Nanobody variants against a DUF2867 domain-containing protein

The target was a DUF2867 domain-containing protein from Alphaproteobacteria, with the sequence: MPKARKVAFPVESQLHRNLDQAFYSDAFETDLVDASLTPVAIATRALASTPGWVEGLVELRDRIVSLFRLKQVGRLKLAGGARSLSEPAVGDAFSIFRVVFVDSSELVLGIDDTHLDVRMSFLKRLTDSRASYVVSSWVKTHNVLGRVYMLPVAPVHRLLVSLMMRGVRM

The starting nanobody, numbered sequentially rather than by an antibody scheme, was: QLQLVESGGGLVQAGGSMRLSCAASGTVRIFEMGWHRQAPGKQRELVAKIILSYPIYDDSVKGRFTISRDNTKNTVYLQMNSLKVEDTAVYYCAAVTVDEPNTDYWGQGTQVTVSS

Predicted starting complex, target first:
């Protein structure tokens, strides 16, 4: 199985220009066996590989949001039916995320919340001899409560990204 | 290699209810599944879909329509309540698979007609 390795936050990522605003950031790179995959295809496969216990955590998050009356900031804007289902545009939903940016090399997904903004990037790298992809996370906090929340979340997040990248062969 | 089999549809009076279902054949993993509609002279538009476990609704149907999924059968359901004349359209089931994320799969469509 390909191994994910922690790397410097990619300078070519759309998120790099605002890296100094992040309370937390990381990046993990692994080999891309199928160099023809788009960032959208990579993200699709990566997110679908989520272990069953991670799905349980997502359900718990939804109950917590309902219970504590937490609001997600931002509207999901549904693209019209004129575009292909498999080629999402900026503003489209992508599972629990919204598409923030997409081109041939990178997909950036986001969640905006009253306490923090989350970004996740799927970046494709091609060289003459190798293909790889980088999964990057970027979190900006809005208040002290958001910063405190990230203390236990950050190590759990790193584990989840590692499992996600090991659970799919691309 | 994915076939979408739709059922439901027909004629209903305004204020009524109707349920559509769509079953995906095969053993493929579904990334998203849902419903689009096309009224005469209009572009096809999203009604509702589920991406993995997350439901998404167009604003025009929010609160009136409910999408649900039976993962054991790869089947999606659209419960349509409080139907309006403007809901009249051909409703298409649509899906994207995990392994073929560049391929859109569409059903044949089913007519829903809401009379006043």
């Amino acid at each position: 199985m390909p191994k994910a390795r922690k790397v410097a936050f990619p300078v070519e990522s759309q998120l790099h220009r605002n890296l100094d605003q992040a309370f937390y950031s990381d990046a993990f790179e692994t080999d891309l066996v199928d160099a023809s995959l788009t960032p959208v295809a990579i993200a699709t496969r990566a997110l679908a590989s989520t272990p069953g216990w991670v799905e349980g955590l997502v359900e718990l998050r939804d109950r917590i949001v309902s219970l504590f009356r937490l609001k997600q900031v931002g509207r999901l804007k549904l693209a019209g039916g004129a575009r292909s289902l498999s080629e999402p545009a900026v503003g489209d939903a992508f599972s629990i995320f919204r598409v923030v940016f997409v081109d041939s090399s990178e997909l950036v997904l986001g969640i905006d919340d009253t306490h923090l903004d989350v970004r996740m990037s799927f970046l494709k790298r091609l060289t003459d001899s190798r293909a790889s992809y980088v999964v990057s996370s970027w979190v900006k906090t809005h208040n002290v409560l958001g910063r405190v929340y990230m203390l236990p979340v950050a190590p759990v997040h790193r584990l989840l990204v590692s499992l996600m990248m090991r659970g799919v062969r691309m | 290699q994915l076939q979408l089999v739709e059922s439901g549809g027909g004629l209903v009076q305004a204020g009524g209810s109707m349920r559509l279902s769509c079953a995906a054949s095969g053993t493929v993993r579904i990334f998203e599944m849902g419903w689009h509609r096309q009224a005469p002279g209009k572009q096809r538009e999203l009604v509702a879909k589920i991406i993995l476990s997350y439901p998404i609704y167009d604003d025009s149907v929010k609160g009136r329509f409910t999408i649900s999924r039976d993962n054991t059968k790869n089947t999606v359901y659209l419960q349509m309540n409080s139907l309006k004349v403007e809901d009249t359209a051909v409703y298409y089931c649509a899906a994207v698979t995990v392994d073929e994320p560049n391929t859109d799969y569409w059903g044949q469509g089913t007519q829903v007609t809401v009379s006043s």

Every structure described here, and every gain, loss or lack of change in binding, was computed rather than measured.

Trial 1 changed leucine 52 to arginine in the binder's CDR2, and computed binding went down. Leu52 had rested against Leu47 and Ala48 on a target helix. The variant could not be placed on the target with confidence, so it was unclear what the longer, charged side chain did there or why it fared worse. The starting design remained the reference, meaning the best design so far and the basis for the next trial.

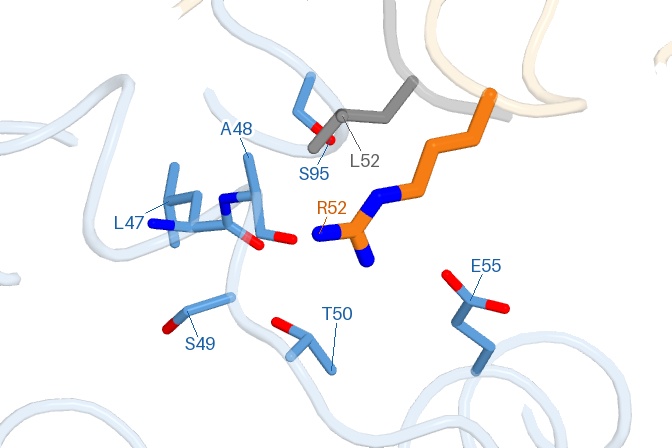
Leucine 52 to arginine is laid onto the earlier pose, with the old side chain in gray, the new one in orange and target residues, including Leu47, Ala48 and Glu55, in blue. Throughout, dashed lines are the polar contacts of just the one model drawn; the text follows the consensus of the predictions, so the two can differ.

Trial 2 changed phenylalanine 31 to leucine in CDR1 and was predicted to impair binding severely. The Phe31 ring had lain against the target's Thr44, on a helix, and Phe94, on a strand. No reliable pose emerged for the variant. Leucine is also hydrophobic, so the loss suggested that bridging these residues depended on the size or flat shape of the ring. The change was dropped.

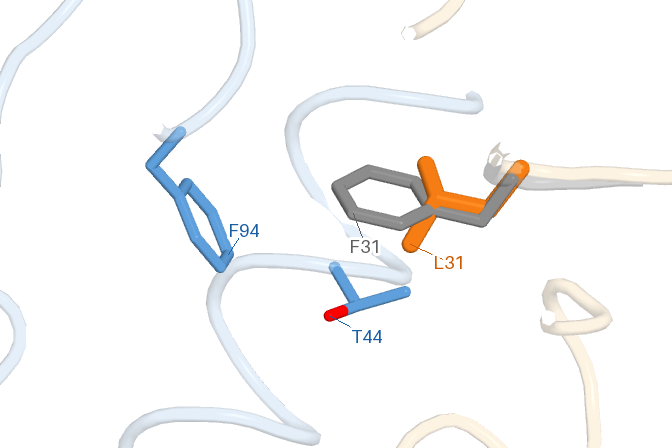
Phenylalanine 31 to leucine is overlaid on the earlier pose beside target Thr44 and Phe94.

Trial 3 combined isoleucine 51 to glutamine and leucine 52 to tryptophan in CDR2 with alanine 94 to tryptophan in CDR3. The variant was expected to be a much weaker binder. In the reference, Ile51 sat against target Ala93, Phe94 and Ser95, Leu52 met the target helix, and the binder's Ala94 only grazed target Leu85. The variant's placement was too uncertain to give new contacts. Added polarity at position 51 or crowding by either tryptophan could have been responsible, but the effects could not be separated, and none of the changes was kept.

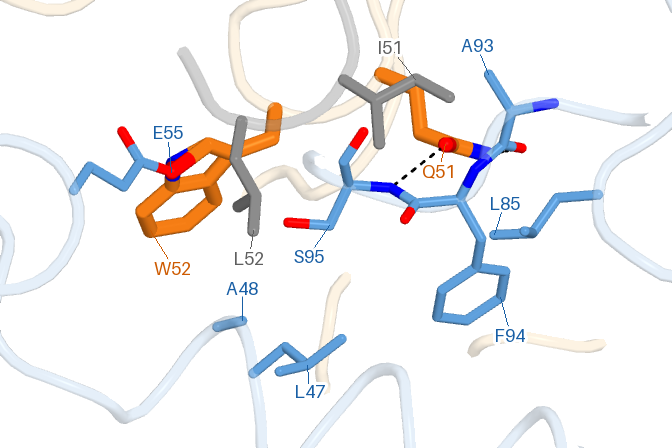
Leucine 52 to tryptophan and isoleucine 51 to glutamine are shown with target residues including Leu47, Ala48, Ala93, Phe94 and Ser95.

In trial 4, the binder's isoleucine 51 was changed to glutamate alone, and computed binding fell sharply. Again there was no dependable model of the complex. Isoleucine had supplied a nonpolar surface to target Ala93, Phe94 and Ser95. A carboxylate in its place would probably have had to shed water without finding a compensating charge. The reference kept Ile51.

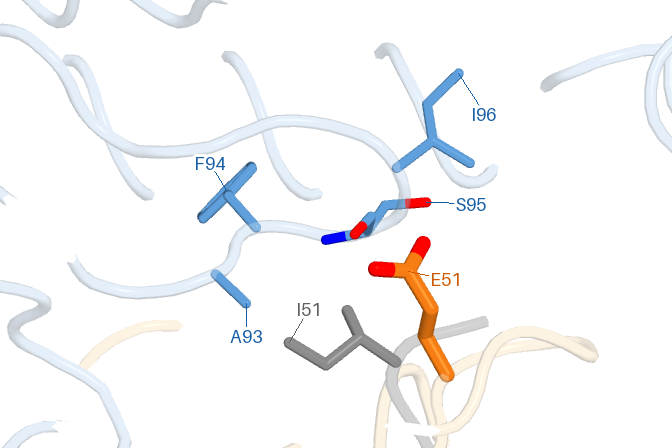
Isoleucine 51 to glutamate is laid onto the earlier pose next to target Ala93, Phe94, Ser95 and Ile96.

Trial 5, valine 96 to glutamine in CDR3, underperformed the reference in silico by a wide margin. Val96 had touched Leu85 in a target loop, whereas the variant had no well-defined position on the target. A long polar side chain was plausibly a poor substitute for a compact, branched one beside a leucine. The change was discarded.

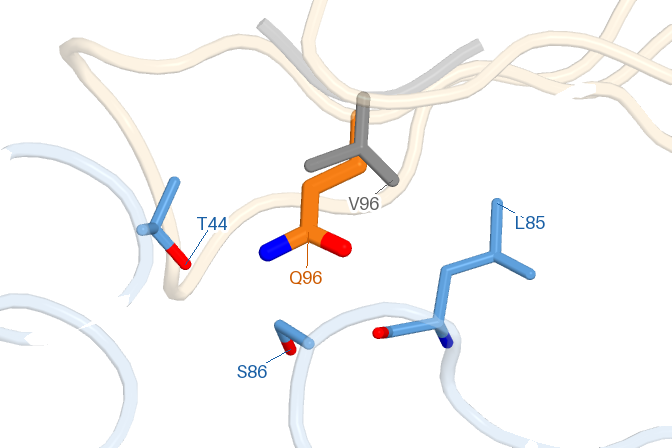
Valine 96 to glutamine appears with target Thr44, Leu85 and Ser86.

Trial 6 changed the binder's phenylalanine 31 to serine, giving what was expected to be a far weaker binder. Its contacts could not be assigned reliably. Serine is small and polar, and presumably left empty most of the space that the ring had filled against target Thr44 and Phe94. The reference was unchanged.

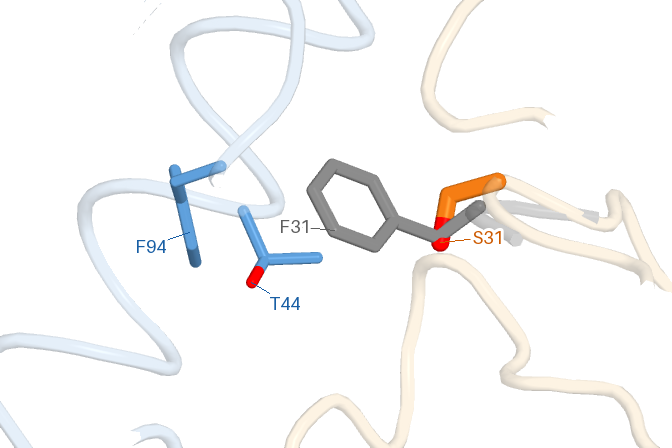
Phenylalanine 31 to serine is superimposed on the earlier pose with target Thr44 and Phe94.

Trial 7 changed the same phenylalanine 31 to aspartate, and computed binding went down steeply. No trustworthy pose was obtained. Aspartate likely added the cost of a charge near target Phe94 to the loss of the ring. With aliphatic, polar and acidic replacements all faring badly, the missing ring was the simplest shared explanation, and Phe31 stayed.

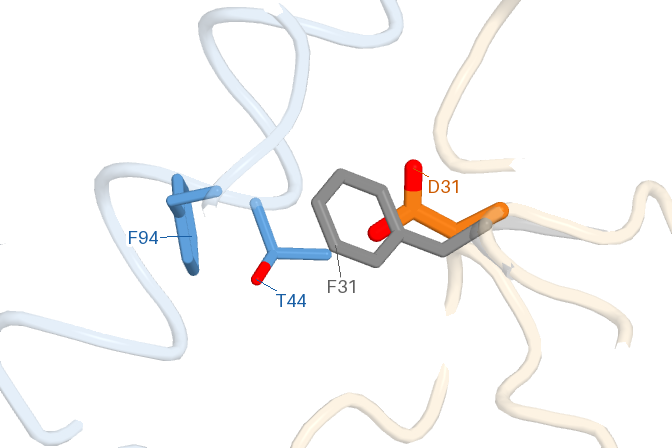
Phenylalanine 31 to aspartate is laid onto the earlier pose near target Thr44 and Phe94.

Trial 8 changed glutamate 32 to valine in CDR1, isoleucine 56 to serine in CDR2 and valine 96 to threonine in CDR3. Together they were predicted to improve binding. Glu32 had hardly reached target Leu85, while Val32 settled against it. Ile56 had contacted target Leu78 and Ala93, and Ser56 instead met Leu76 and Leu78. Thr96 kept the contact with target Leu85 and added Ser86.

Elsewhere, the binder's His36 gained a hydrogen bond to the backbone of target Arg83, and its Leu46 and Lys49 came against target Leu85 and Leu78, respectively. Binder Ile51 lost touch with target Ala93, and binder Asp104 no longer packed against target Ser84 and Leu85. Replacing a charge beside Leu85 with a nonpolar group was a plausible source of the gain, although the trial isolated no single change. All three were carried into the new reference.

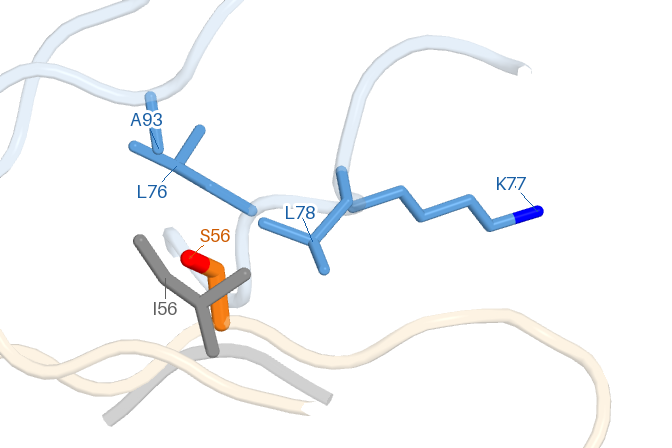
Isoleucine 56 to serine is shown among target Leu76, Lys77, Leu78 and Ala93.

Trial 9 changed aspartate 104 to serine in CDR3, and the variant underperformed in silico. Asp104 had hydrogen-bonded to the backbone of target Leu85 and Ser86 and to the Ser86 side chain, while also resting against that serine. Ser104 kept only the bond to the side chain. The binder's Leu46 and Lys49 lost their contacts with target Leu78 and gained others with Arg83 and Ser84, respectively, and its His36 lost the bond to Arg83. A carboxylate can accept hydrogen bonds from several donors at once, so it probably held this loop better than a lone hydroxyl could. Asp104 was retained.

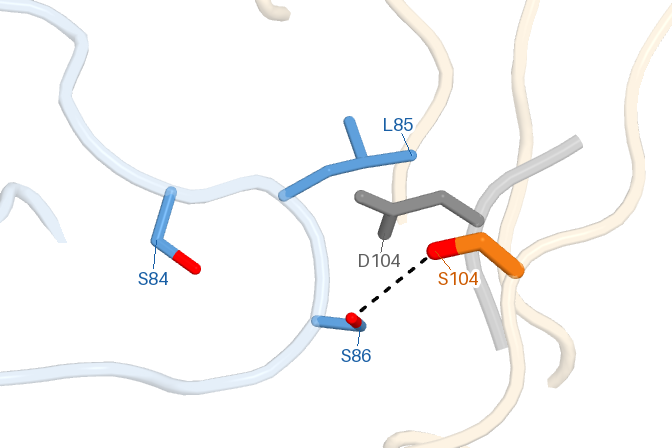
Aspartate 104 to serine is drawn with target Ser84, Leu85 and Ser86.

In trial 10, the binder's leucine 52 was changed to lysine, and computed binding went up. In the reference, Leu52 touched only target Leu47. Lys52 formed hydrogen bonds to the backbone of target Leu47 and Thr50 and to the Thr50 side chain, and it lay against Glu55 in a salt bridge. This spot near the end of a helix offered oxygen atoms and a negative charge, which apparently suited an amino group on a flexible chain. Binder Phe31 also gained contact with target Leu47, and binder Pro101 with target Leu37, while binder Asn102 traded a hydrogen bond with target Ser86 for one to the backbone of Ser36. This variant became the reference.

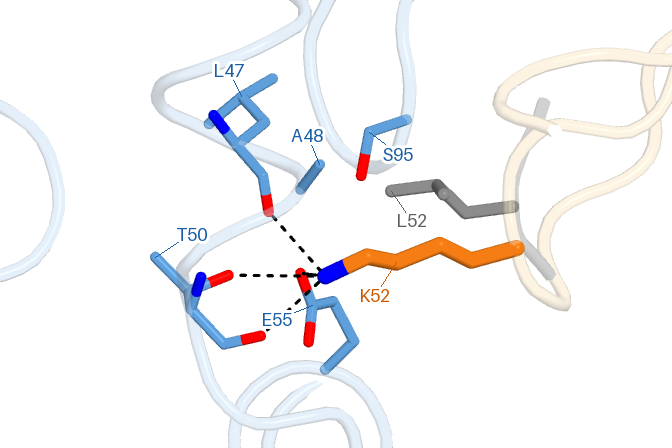
Leucine 52 to lysine is shown with target Leu47, Ala48, Thr50, Glu55 and Ser95.

Trial 11 changed the binder's lysine 52 to arginine and left computed binding about the same. Arg52 kept the salt bridge with target Glu55 and the bonds to the backbone of Leu47 and Thr50. It added one to the Ala48 backbone but lost the one to the Thr50 side chain, and binder His36 lost its bond to target Arg83. The two basic residues seemed to do much the same job, and Lys52 stayed. Arginine had fared worse than leucine in trial 1, so its effect may have depended on the changes made in trial 8, though the contacts did not show how.

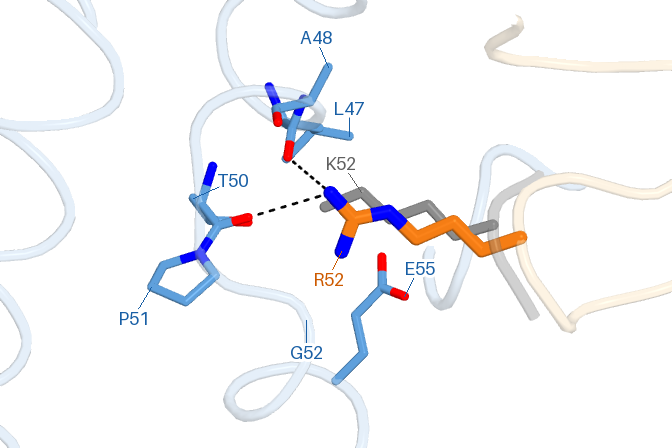
Lysine 52 to arginine appears beside target residues including Leu47, Ala48, Thr50 and Glu55.

Trial 12 changed threonine 96 to valine, restoring the starting residue in CDR3, and outperformed the reference in silico. Both side chains contacted target Leu85 and Ser86. Elsewhere, binder Tyr54 gained contact with target Val58, while binder His36 and Asn102 lost hydrogen bonds to target Arg83 and Thr38, respectively. Valine has nearly the shape of threonine, with a methyl in place of the hydroxyl, and probably matched the nonpolar Leu85 better. This also suggested that the gain in trial 8 had come from position 32, position 56 or both. The Val96 variant became the reference.

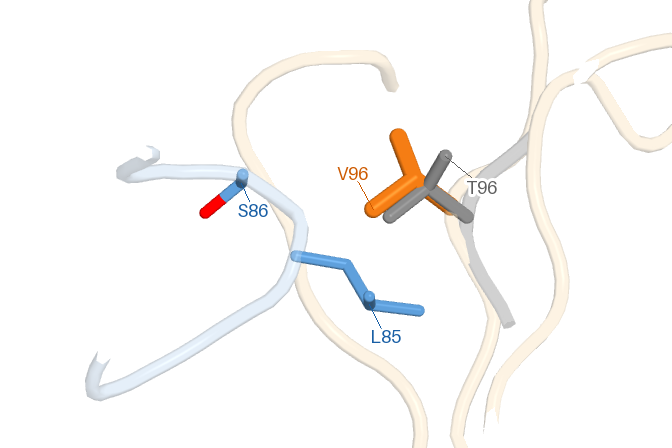
Threonine 96 to valine is shown against target Leu85 and Ser86.

Trial 13 combined phenylalanine 31 to tryptophan in CDR1, isoleucine 51 to asparagine in CDR2 and alanine 95 to tryptophan in CDR3, and was predicted to impair binding greatly. Trp31 kept the ring's contacts with target Thr44, Leu47, Ala48 and Phe94 and added Ser95. Asn51 stayed against target Ser95 and hydrogen-bonded to its backbone, but no longer touched Phe94. Binder Trp95, like the alanine before it, merely brushed target Leu85. The binder's Arg29, Lys52 and Tyr54 lost hydrogen bonds to target Ala48, Thr50 and Glu55, respectively. Poorer nonpolar packing at position 51 would be consistent with trial 4, but either tryptophan could also have contributed. All three changes were dropped.

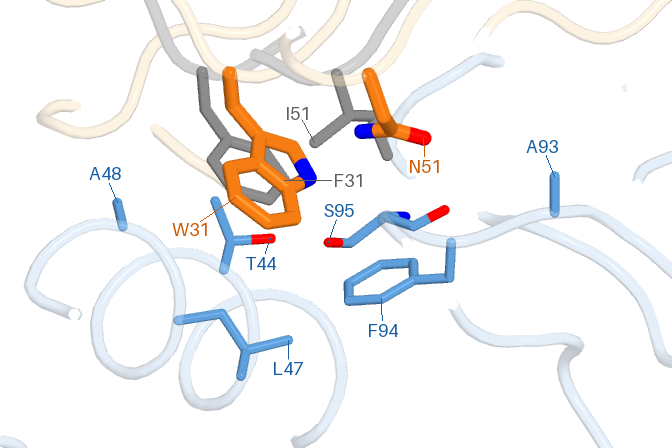
Phenylalanine 31 to tryptophan and isoleucine 51 to asparagine are drawn with target Thr44, Leu47, Ala48, Ala93, Phe94 and Ser95.

Trial 14 changed proline 101 to glutamine in CDR3, and the result was expected to be a much weaker binder. Pro101 had nestled among target Leu37, Ala41, Thr44 and Arg45, of which Gln101 touched only Ala41. The binder shifted on the target, its Arg29 losing a hydrogen bond to the backbone of target Ala48 and its Phe31 losing contact with Leu47 and Ala48. Proline's compact, rigid ring may have both filled this site and held CDR3 in shape, which would account for effects reaching CDR1. The reference kept Pro101.

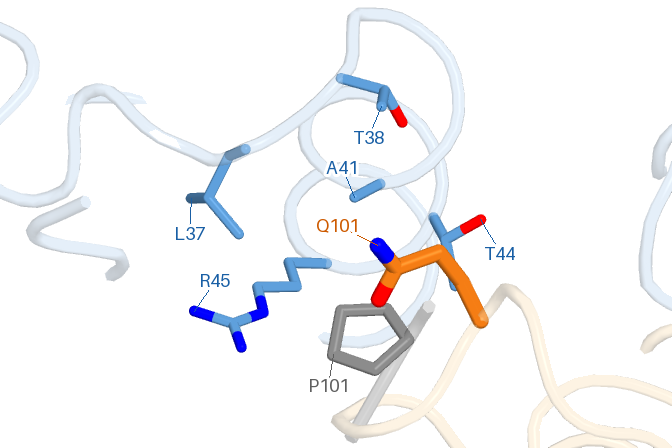
Proline 101 to glutamine is shown with target Leu37, Thr38, Ala41, Thr44 and Arg45.

Trial 15, tyrosine 57 to phenylalanine in CDR2, was predicted to leave binding essentially unchanged. Tyr57 had formed a backbone-to-backbone hydrogen bond with target Leu78. Phe57 kept it and added a similar bond with target Leu76, while binder Tyr54 lost contact with target Val58. Since position 57 engaged the target through its main chain, the ring's hydroxyl probably mattered little. The reference kept Tyr57.

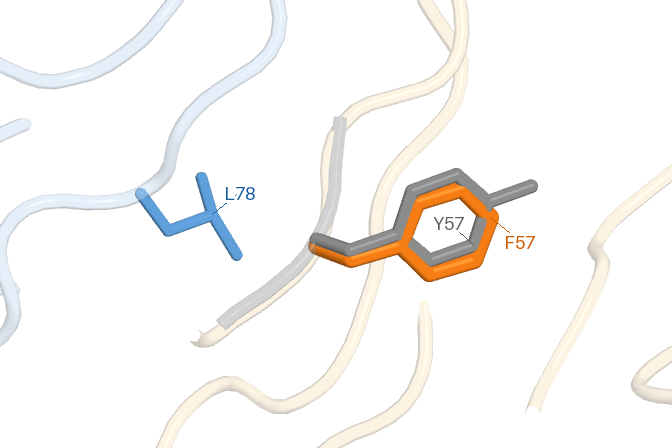
Tyrosine 57 to phenylalanine appears next to target Leu78.

The best design overall was the reference from trial 12, which was expected to be a far stronger binder than the starting design. It differed from the start by glutamate 32 to valine, leucine 52 to lysine and isoleucine 56 to serine.

Its sequence was: QLQLVESGGGLVQAGGSMRLSCAASGTVRIFVMGWHRQAPGKQRELVAKIIKSYPSYDDSVKGRFTISRDNTKNTVYLQMNSLKVEDTAVYYCAAVTVDEPNTDYWGQGTQVTVSS

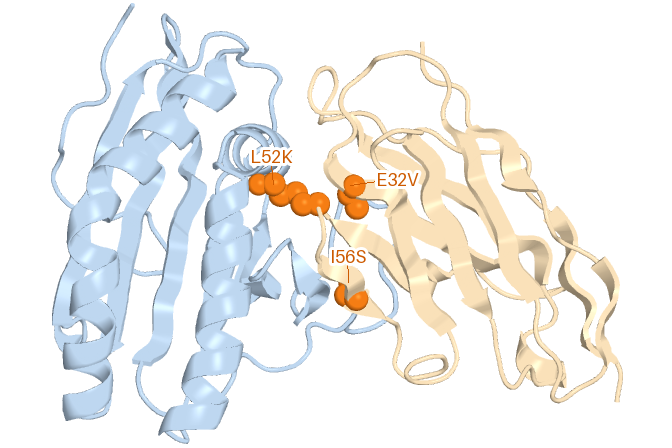
The whole final complex is shown with the target in pale blue, the binder in pale orange and the side chains that differ from the start as orange spheres.

Taken together, the predictions favored a binder with closely fitted nonpolar side chains: phenylalanine at position 31 between the target helix and Phe94, isoleucine at 51 against target Phe94 and Ser95, and proline at 101 against target Leu37 and the helix. Around target Leu85 they favored compact hydrophobic residues, with valine preferred to threonine at binder position 96. The binder's Val32, also against Leu85, and Ser56, against target Leu76 and Leu78, were supported only as part of a combined change.

Charges were favored where the target offered partners for them. Aspartate at binder position 104 bonded to the target loop from Ser84 to Ser86. Lysine at 52 reached the backbone of target Leu47 and Thr50 beside Glu55, and arginine did about as well there in the later design, though it was disfavored in the starting one. The predictions argued against smaller, nonaromatic residues at binder position 31, glutamate and possibly other polar residues at 51, glutamine at 96 or 101, and serine at 104. Added tryptophans appeared only in combinations that fared badly, so their individual effects remained unknown.